The target was a methyltransferase type 11 domain-containing protein from Actinomycetes.

Target sequence: MVRDRLVPWVLADVDLGDSTLEIGPGYGANMGALLDKTPRLTAVEIDGPMARQLQAAYGHRARVIHGDGTDTGLPADEFSSVVCFTMLHHVPTARLQDKLFVEAFRVLAPGGVFAGSDSVDSRWFRIAHFRDTCNPVSPTTLPERLRQAGFHNVHVDVKGSNQRWRAVKP

Starting minibinder sequence: LKNYPIFNGKEVVYELFRIFSEVYKKTGSFDLAMAEAKEMFASQGLNPDILDELKSDFEEVIGYTDEQLEEMIQEFLRSL

A model of the two together, with the target as the first chain:
């Protein structure tokens, strides 16, 4: 359906490999599609109620951790891929967003890929979040922010009100 | 002024399209549908003039079935 278009678009040029971490899946909107593309899925979700619902819905097929995506406690060099979808703007500060990038880098094995998507700042985005504090990610600065975290082969594309990225741990 | 409930931001987005479509289907009038959407928007403390800049998005949903509208709104909300 329409949801499946986001994951195919974001991951069109991405091989998830054998072990994937999703950071911030919320209620798991993309976990079904991810389970079709990776044999081993781990999810880290900071919101307790959401993590419990993920565990109930996906715990038989995926490892669900109630935890902080900026400091997961997972082993370094563990995952072939890390993904996050539509969640970076909920991270309260640019500093914490950059900490998330560094954590994604740390848990990736060499050659692993970090990929994801997030909204671009727009009138509709501002309407959707007018009662909230949100920290939208700039697609023009994102490549340098990813490079500062250690990533190479950084690509950021904008389509409409969305952006996708992919980057490789050397 | 109508007494709309207090909506969160994504509910405002949803209700803008729902109200517009409902009024347009009943009246055939873009102006009446937009006026009602603006009234709800203002009730939330937002400047209704912003919606004039988004006019083409409301024009796009003219002719949608209720099912098409729901699908479009839900996908749009996922991008926000």
């Amino acid at each position: 359906m329409v949801r499946d278009r986001l994951v195919p678009w974001v991951l069109a040029d991405v091989d998830l490999g054998d072990s994937t971490l999703e950071i911030g899946p919320g209620y798991g909107a993309n976990m079904g599609a991810l389970l079709d593309k990776t044999p081993r899925l781990t999810a880290v979700e900071i919101d307790g109620p959401m993590a419990r619902q993920l565990q109930a819905a996906y715990g038989h097929r995926a490892r669900v951790i109630h935890g902080d995506g900026t400091d997961t406690g997972l082993p370094a060099d563990e995952f072939s891929s890390v993904v996050c979808f539509t969640m970076l703007h909920h991270v309260p500060t640019a500093r914490l967003q950059d900490k998330l990038f560094v954590e994604a880098f740390r848990v990736l094995a060499p050659g692993g890929v970090f990929a994801g998507s997030d909204s671009v700042d727009s009138r509709w985005f501002r309407i959707a979040h007018f009662r909230d504090t949100c920290n939208p990610v700039s697609p023009t600065t994102l490549p340098e922010r990813l490079r500062q975290a250690g990533f190479h082969n950084v690509h950021v594309d904008v389509k409409g009100s969305n952006q996708r990225w992919r980057a490789v741990k050397p | 002024l109508k007494n709309y409930p207090i909506f969160n931001g994504k509910e405002v987005v949803y209700e803008l399209f729902r109200i517009f479509s409902e009024v347009y289907k009943k009246t055939g009038s873009f102006d009446l549908a937009m006026a009602e959407a603006k009234e709800m928007f203002a009730s939330q403390g937002l400047n209704p003039d912003i919606l004039d800049e988004l006019k083409s998005d409301f024009e796009e949903v003219i002719g949608y079935t209720d099912e098409q509208l729901e699908e479009m709104i839900q996908e749009f909300l996922r991008s926000l």

Nothing was measured in the laboratory: every structure and every outcome was computed.

The first variant, combining p.Ile6Trp and p.Gly9Ile, was predicted to bind far more loosely than the starting design. Binder Ile6 had grazed target Arg131, while Gly9, in helix 1, lay against the target stretch from Ile127 to Phe130. The variant could not be placed reliably on the target. A branched side chain may not have fitted where glycine had been, although the two effects could not be separated.

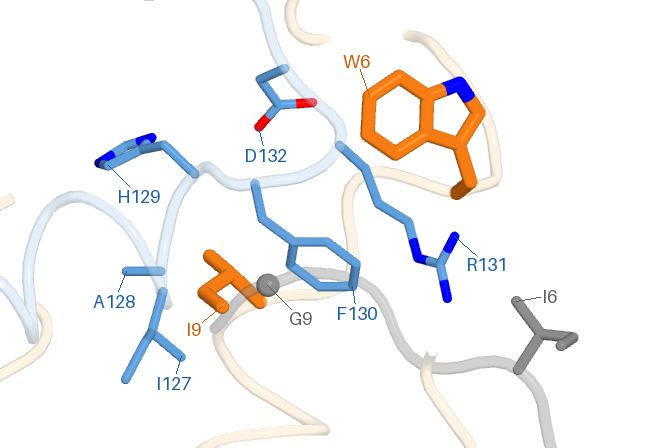
Substitutions p.Gly9Ile and p.Ile6Trp overlaid on the earlier pose near target Ile127 to Asp132, with old side chains gray, new ones orange and target residues blue. Here and below, any dashes link polar atoms that lie close in one sampled model; the text goes by what most predictions agree on, which may be fewer bonds.

For p.Leu16Tyr, p.Glu53Lys and p.Leu80Lys, the prediction was greatly reduced binding. Binder Leu16 and the C-terminal Leu80 had both rested against target Trp124, and Glu53 had formed a salt bridge with target Arg123. No dependable binding mode remained. Plausibly, the more polar replacements suited the tryptophan poorly, and Lys53 turned an attraction into a repulsion.

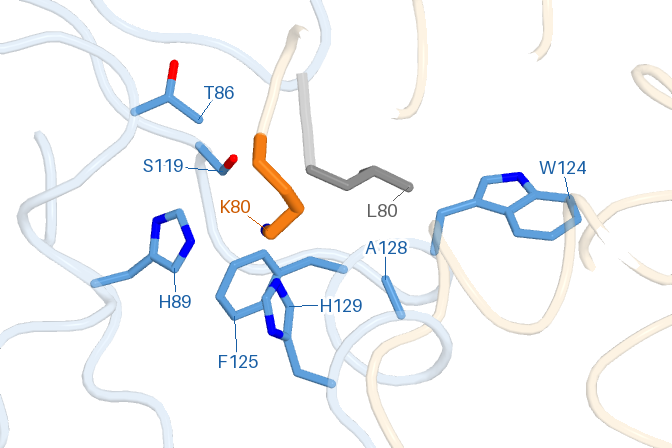
Substitution p.Leu80Lys overlaid on the earlier pose near target Trp124, Ala128 and His129.

Incorporating p.Ile50Glu and p.Arg78Asn was expected to boost affinity. In binder helix 4, Arg78 had lain against target Arg3, whereas Asn78 hydrogen-bonded to target Asn30 and made a backbone hydrogen bond with Thr86. Exchanging a like-charge pairing for polar bonds may have helped. In helix 3, Ile50 had only brushed target Ile127, and Glu50 had no stable partner in this model. Both substitutions were carried forward.

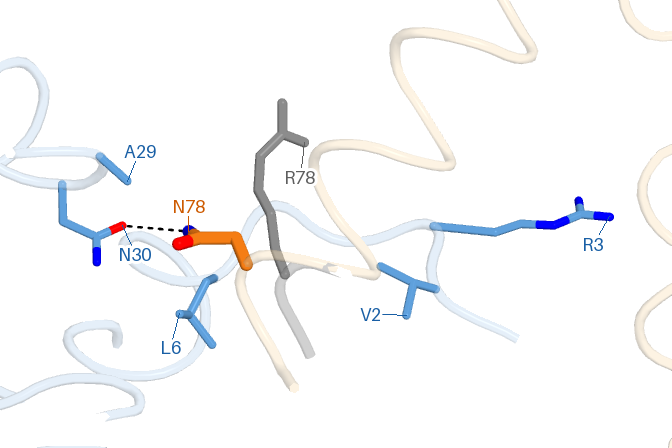
Substitution p.Arg78Asn near target Arg3, Ala29 and Asn30.

With p.Asp57Gln and p.Leu80Met, predicted target engagement was reduced relative to the best design so far. Binder Gln57 kept the aspartate's hydrogen bond and packing with target Trp124 but lost contact with target Met1. Met80 reproduced the leucine's packing against target Trp124 and Ala128 and its backbone hydrogen bonds with His89 and His129. Such small differences did not clearly explain the decline.

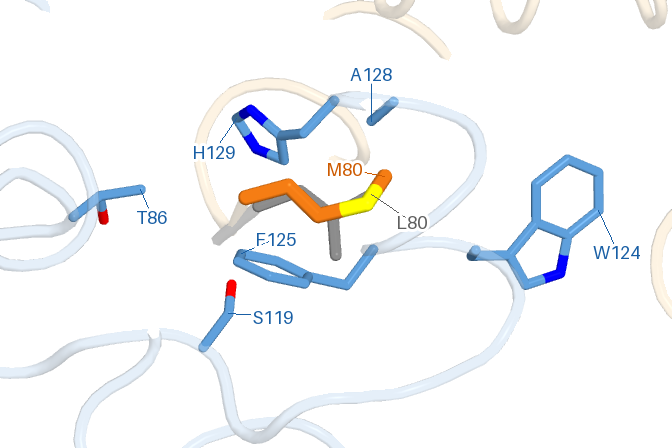
Substitution p.Leu80Met near target Trp124, Ala128 and His129.

Applied together, p.Ile6Trp, p.Asn8Ser and p.Phe41Leu yielded a binder predicted to be tighter. Binder Trp6 now packed against target Arg131, which isoleucine had scarcely reached; an indole offers a broad, electron-rich face that suits arginine. Ser8 remained peripheral, and Leu41, in helix 2, gave up the phenylalanine's contact with target Ile127. All three were retained. Since Trp6 was accommodated here, Ile9 became the likelier cause of the first variant's decline.

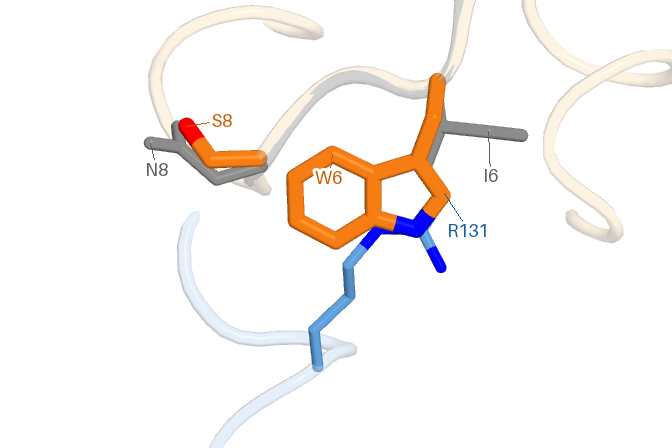
Substitutions p.Ile6Trp and p.Asn8Ser near target Arg131.

The prediction for p.Leu54Phe, p.Asp57Ser and p.Met72Leu was much weaker binding. Binder Leu54 had packed against target Arg123 and Trp124, Asp57 had hydrogen-bonded to Trp124, and Met72 had contacted target Arg3. The model no longer settled on a convincing complex. Phenylalanine may have crowded the tryptophan, or serine may have been too short to reach it.

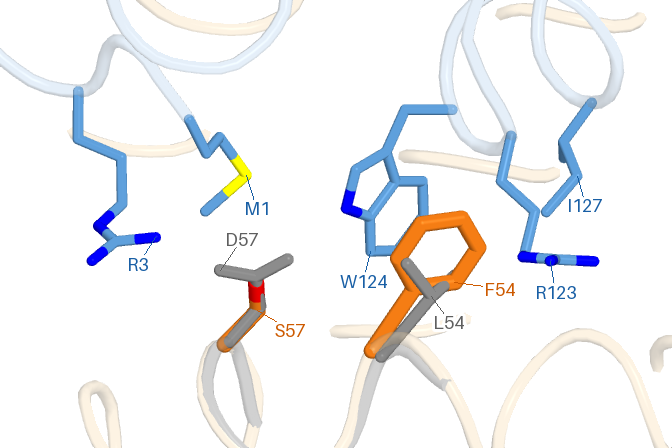
Substitutions p.Leu54Phe and p.Asp57Ser overlaid on the earlier pose near target Arg123, Trp124 and Ile127.

Introducing p.Phe7Met, p.Phe17Tyr, p.Ala37Ile and p.Glu75Asp raised the expected affinity. Binder Met7 preserved a backbone hydrogen bond with target Arg131, and Tyr17 stayed against target Trp124 while losing Met1. Position 37 made no lasting target contact before or after, and the shorter Asp75 lost a salt bridge with target Arg5. The contacts therefore did not account for the gain. All four substitutions were carried forward.

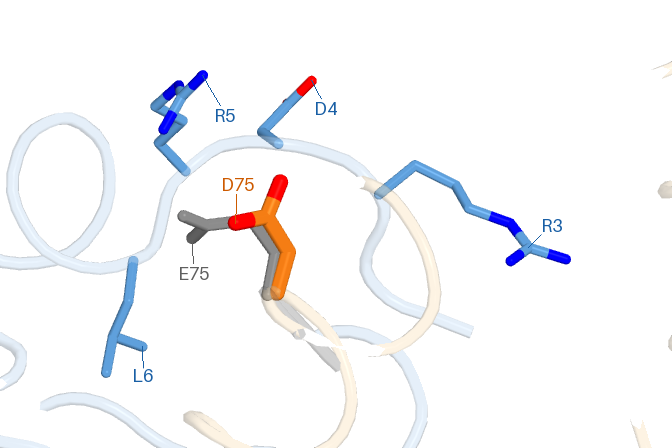
Substitution p.Glu75Asp near target Arg3 and Arg5.

The computed effect of p.Ser8Gln and p.Lys10Arg was a large fall in target engagement. Binder Gln8 only skimmed target Phe130, much as serine had, and Arg10 retained the main-chain hydrogen bond with target Ala128. Binder Ser79 even gained backbone hydrogen bonds with target Ser119 and Asn162, so the contacts left this loss unexplained.

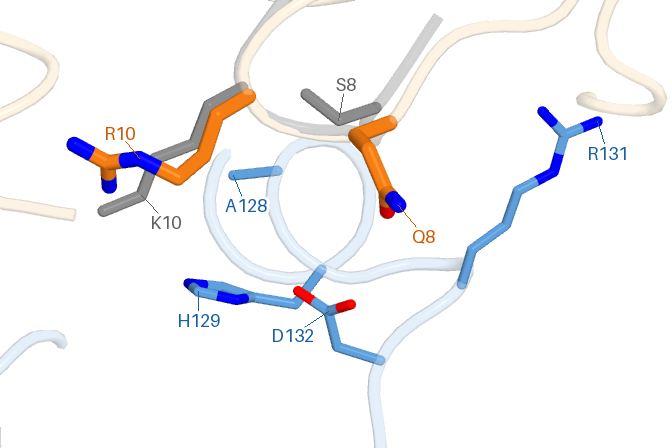
Substitutions p.Lys10Arg and p.Ser8Gln near target Ala128, His129 and Arg131.

Together, p.Val61Ile, p.Gln68Glu and p.Met72Ala yielded a binder predicted to be about equivalent to the best design so far. Binder Ala72 lost the methionine's packing against target Arg3, Ile61 just reached target Met1, and position 68 remained without a partner. A new hydrogen bond from binder Tyr64 to target Arg3 may have compensated. The substitutions were not adopted.

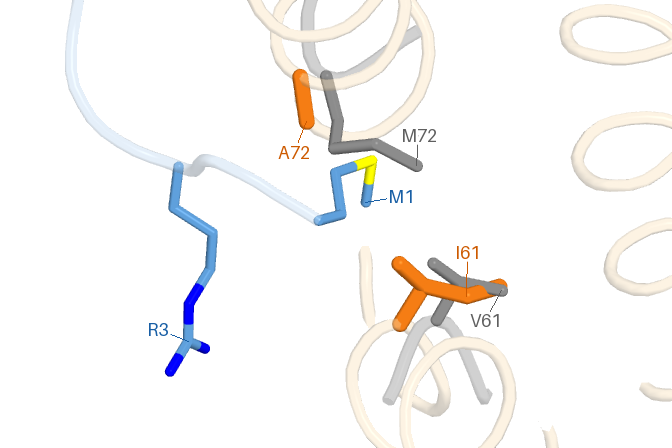
Substitutions p.Met72Ala and p.Val61Ile near target Met1 and Arg3.

For p.Lys2His and p.Met72Ala, the prediction was essentially unchanged binding. Binder position 2 had no consistent target contact with either residue. Ala72 packed against target Met1 in place of Arg3, suggesting that the target's N-terminus could adjust to a smaller neighbor. Neither substitution was kept.

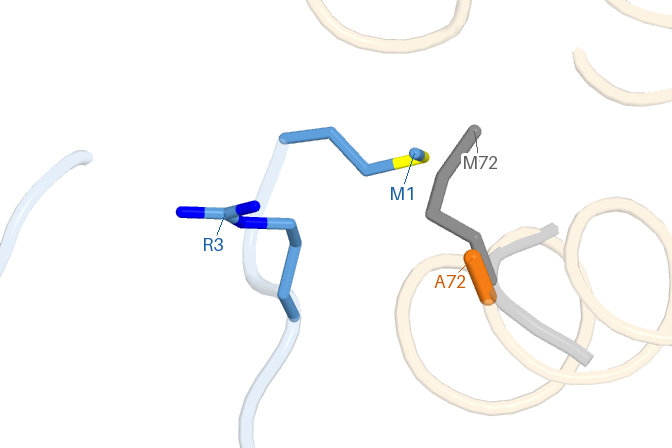
Substitution p.Met72Ala near target Met1 and Arg3.

Incorporating p.Val13Ile and p.Asp57Gly was expected to reduce affinity sharply. Binder Ile13 added target Ile127 to the valine's contacts with Trp124 and Ala128, but Gly57 lost both the hydrogen bond and the packing with Trp124. Binder Val12 also parted from target Phe130, and Glu50 from target Arg123. Glycine, which lacks a side chain and tends to destabilize helices, was the more obvious liability, though the larger Ile13 might also have shifted the interface.

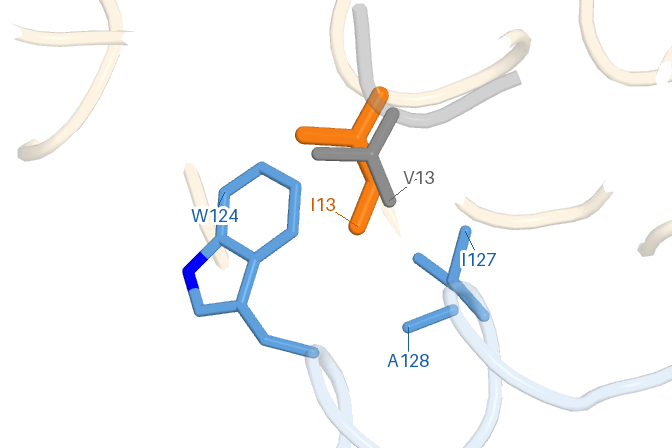
Substitution p.Val13Ile near target Trp124, Ile127 and Ala128.

With p.Gly9Leu, p.Lys10Phe, p.Glu60Asp and p.Leu80Pro, modelled target engagement fell far below that of the best design so far. No credible complex emerged. Binder Gly9 had sat close to target Ala128, to which the Lys10 backbone was hydrogen-bonded, whereas Glu60 had merely grazed target Arg3. Bulk at position 9 may again have prevented close approach, and proline may have disturbed the backbone bonds that Leu80 made with target His89 and His129.

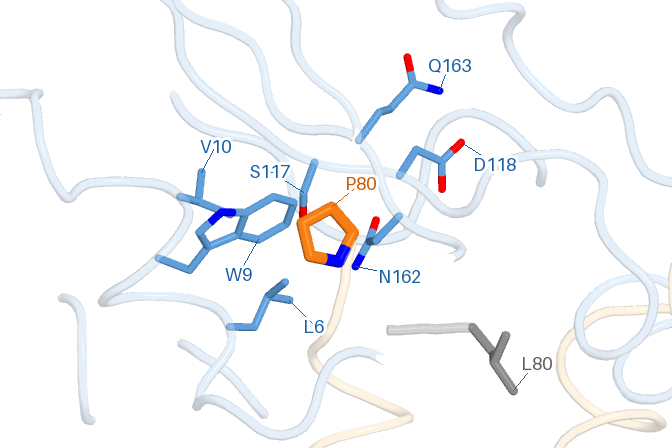
Substitution p.Leu80Pro overlaid on the earlier pose near target Leu6, Trp9 and Asn162.

The pair p.Val61Ile and p.Met72Ala gave a binder of about the same predicted strength as the best design so far. Binder Ile61 lightly touched target Met1, Ala72 packed against target Met1 and Arg3, and binder Tyr64 again hydrogen-bonded to Arg3. The pair was not retained. Its resemblance to the earlier variant that also carried p.Gln68Glu suggested that a charge at position 68 mattered little.

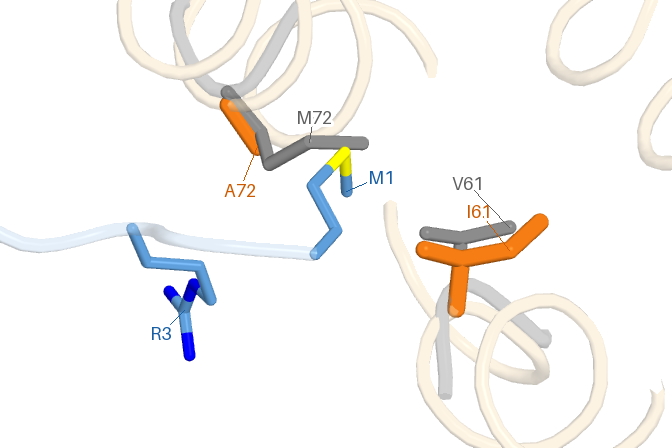
Substitutions p.Met72Ala and p.Val61Ile beside target Met1 and Arg3.

The prediction for p.Trp6Ile, p.Phe76Leu and p.Asn78Arg was severely weakened binding. Binder Ile6 lost the packing against target Arg131, and Arg78 exchanged the hydrogen bonds with target Asn30 and Thr86 for a like-charge encounter with Arg3. Leu76 still contacted target Trp124, though without an aromatic ring. The result was consistent with Trp6 and Asn78 having contributed to the earlier gains, but isolated neither.

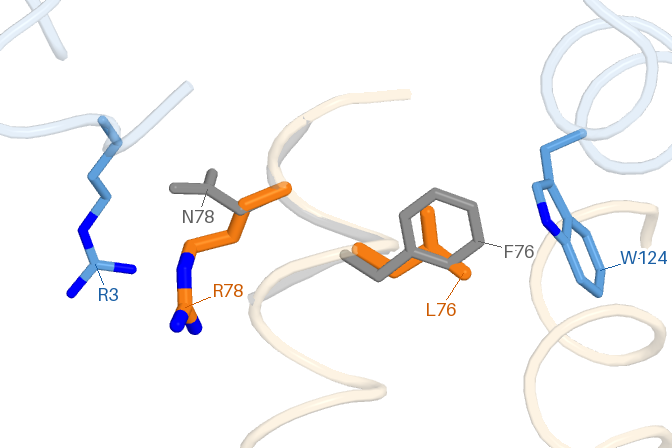
Substitutions p.Asn78Arg and p.Phe76Leu near target Arg3 and Trp124, with the earlier binder overlaid on the new pose.

Introducing p.Phe58Val, p.Glu60Thr and p.Leu80Gln lowered the expected affinity greatly. Binder Val58 still met target Trp124, and Thr60 lost only a marginal contact with target Arg3. Gln80, however, gave up the packing against target Trp124 and Ala128 and the backbone bond with His129, while both hydrogen bonds of binder Asn78 disappeared. A polar terminal residue may have anchored this end of the binder less securely.

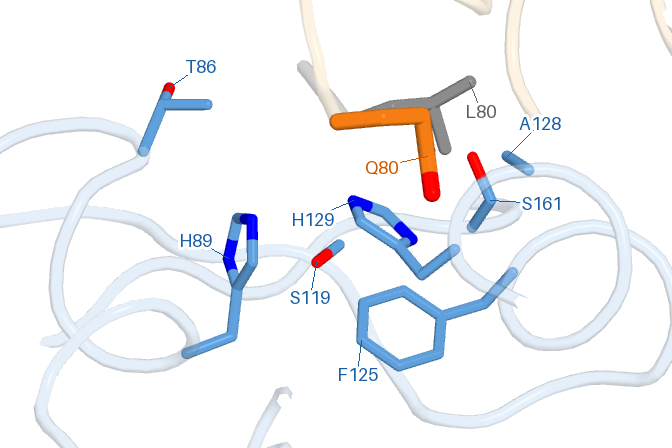
Substitution p.Leu80Gln near target His89, Ala128 and His129.

The best design overall was thus the seventh variant, which carried p.Ile6Trp, p.Phe7Met, p.Asn8Ser, p.Phe17Tyr, p.Ala37Ile, p.Phe41Leu, p.Ile50Glu, p.Glu75Asp and p.Arg78Asn. It was predicted to bind far better than the starting design, through a confidently modelled interface.

Final binder sequence: LKNYPWMSGKEVVYELYRIFSEVYKKTGSFDLAMAEIKEMLASQGLNPDELDELKSDFEEVIGYTDEQLEEMIQDFLNSL

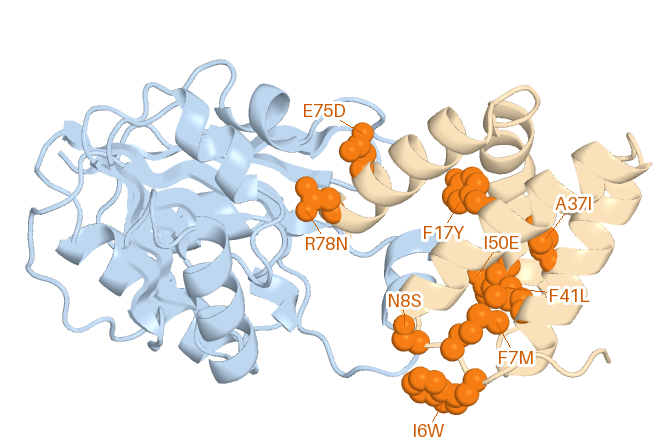
The whole final complex, with the target pale blue, the binder pale orange and side chains that differ from the start as orange spheres.

The predictions favored a binder that enclosed target Trp124 with aliphatic and aromatic side chains, here Val13, Leu16, Tyr17, Leu54, Phe58, Phe76 and Leu80, and offered it a hydrogen bond from Asp57. Binder Val12 and Leu46 supplied hydrophobic cover for target Phe130. Target Arg131 was met by an aromatic ring at binder position 6 and by hydrogen bonds from Gln44 and the Met7 backbone. Acidic binder residues suited the other arginines, with Glu50 bridging to target Arg123 and Glu71 to Arg5. A small, neutral polar residue was favored at binder position 78, and the backbones of Lys10 and Leu80 bonded to target Ala128 and to His89 and His129, respectively. Binder positions 2, 61, 68 and 72 tolerated the changes tried.

Because substitutions always came in groups, the features to avoid remained inferences. The predictions disfavored variants with bulk at binder position 9, positive charge at 53 or 78, any tested replacement of Asp57 or Leu80, smaller side chains at 58 or 76, or the pairing of Gln8 with Arg10.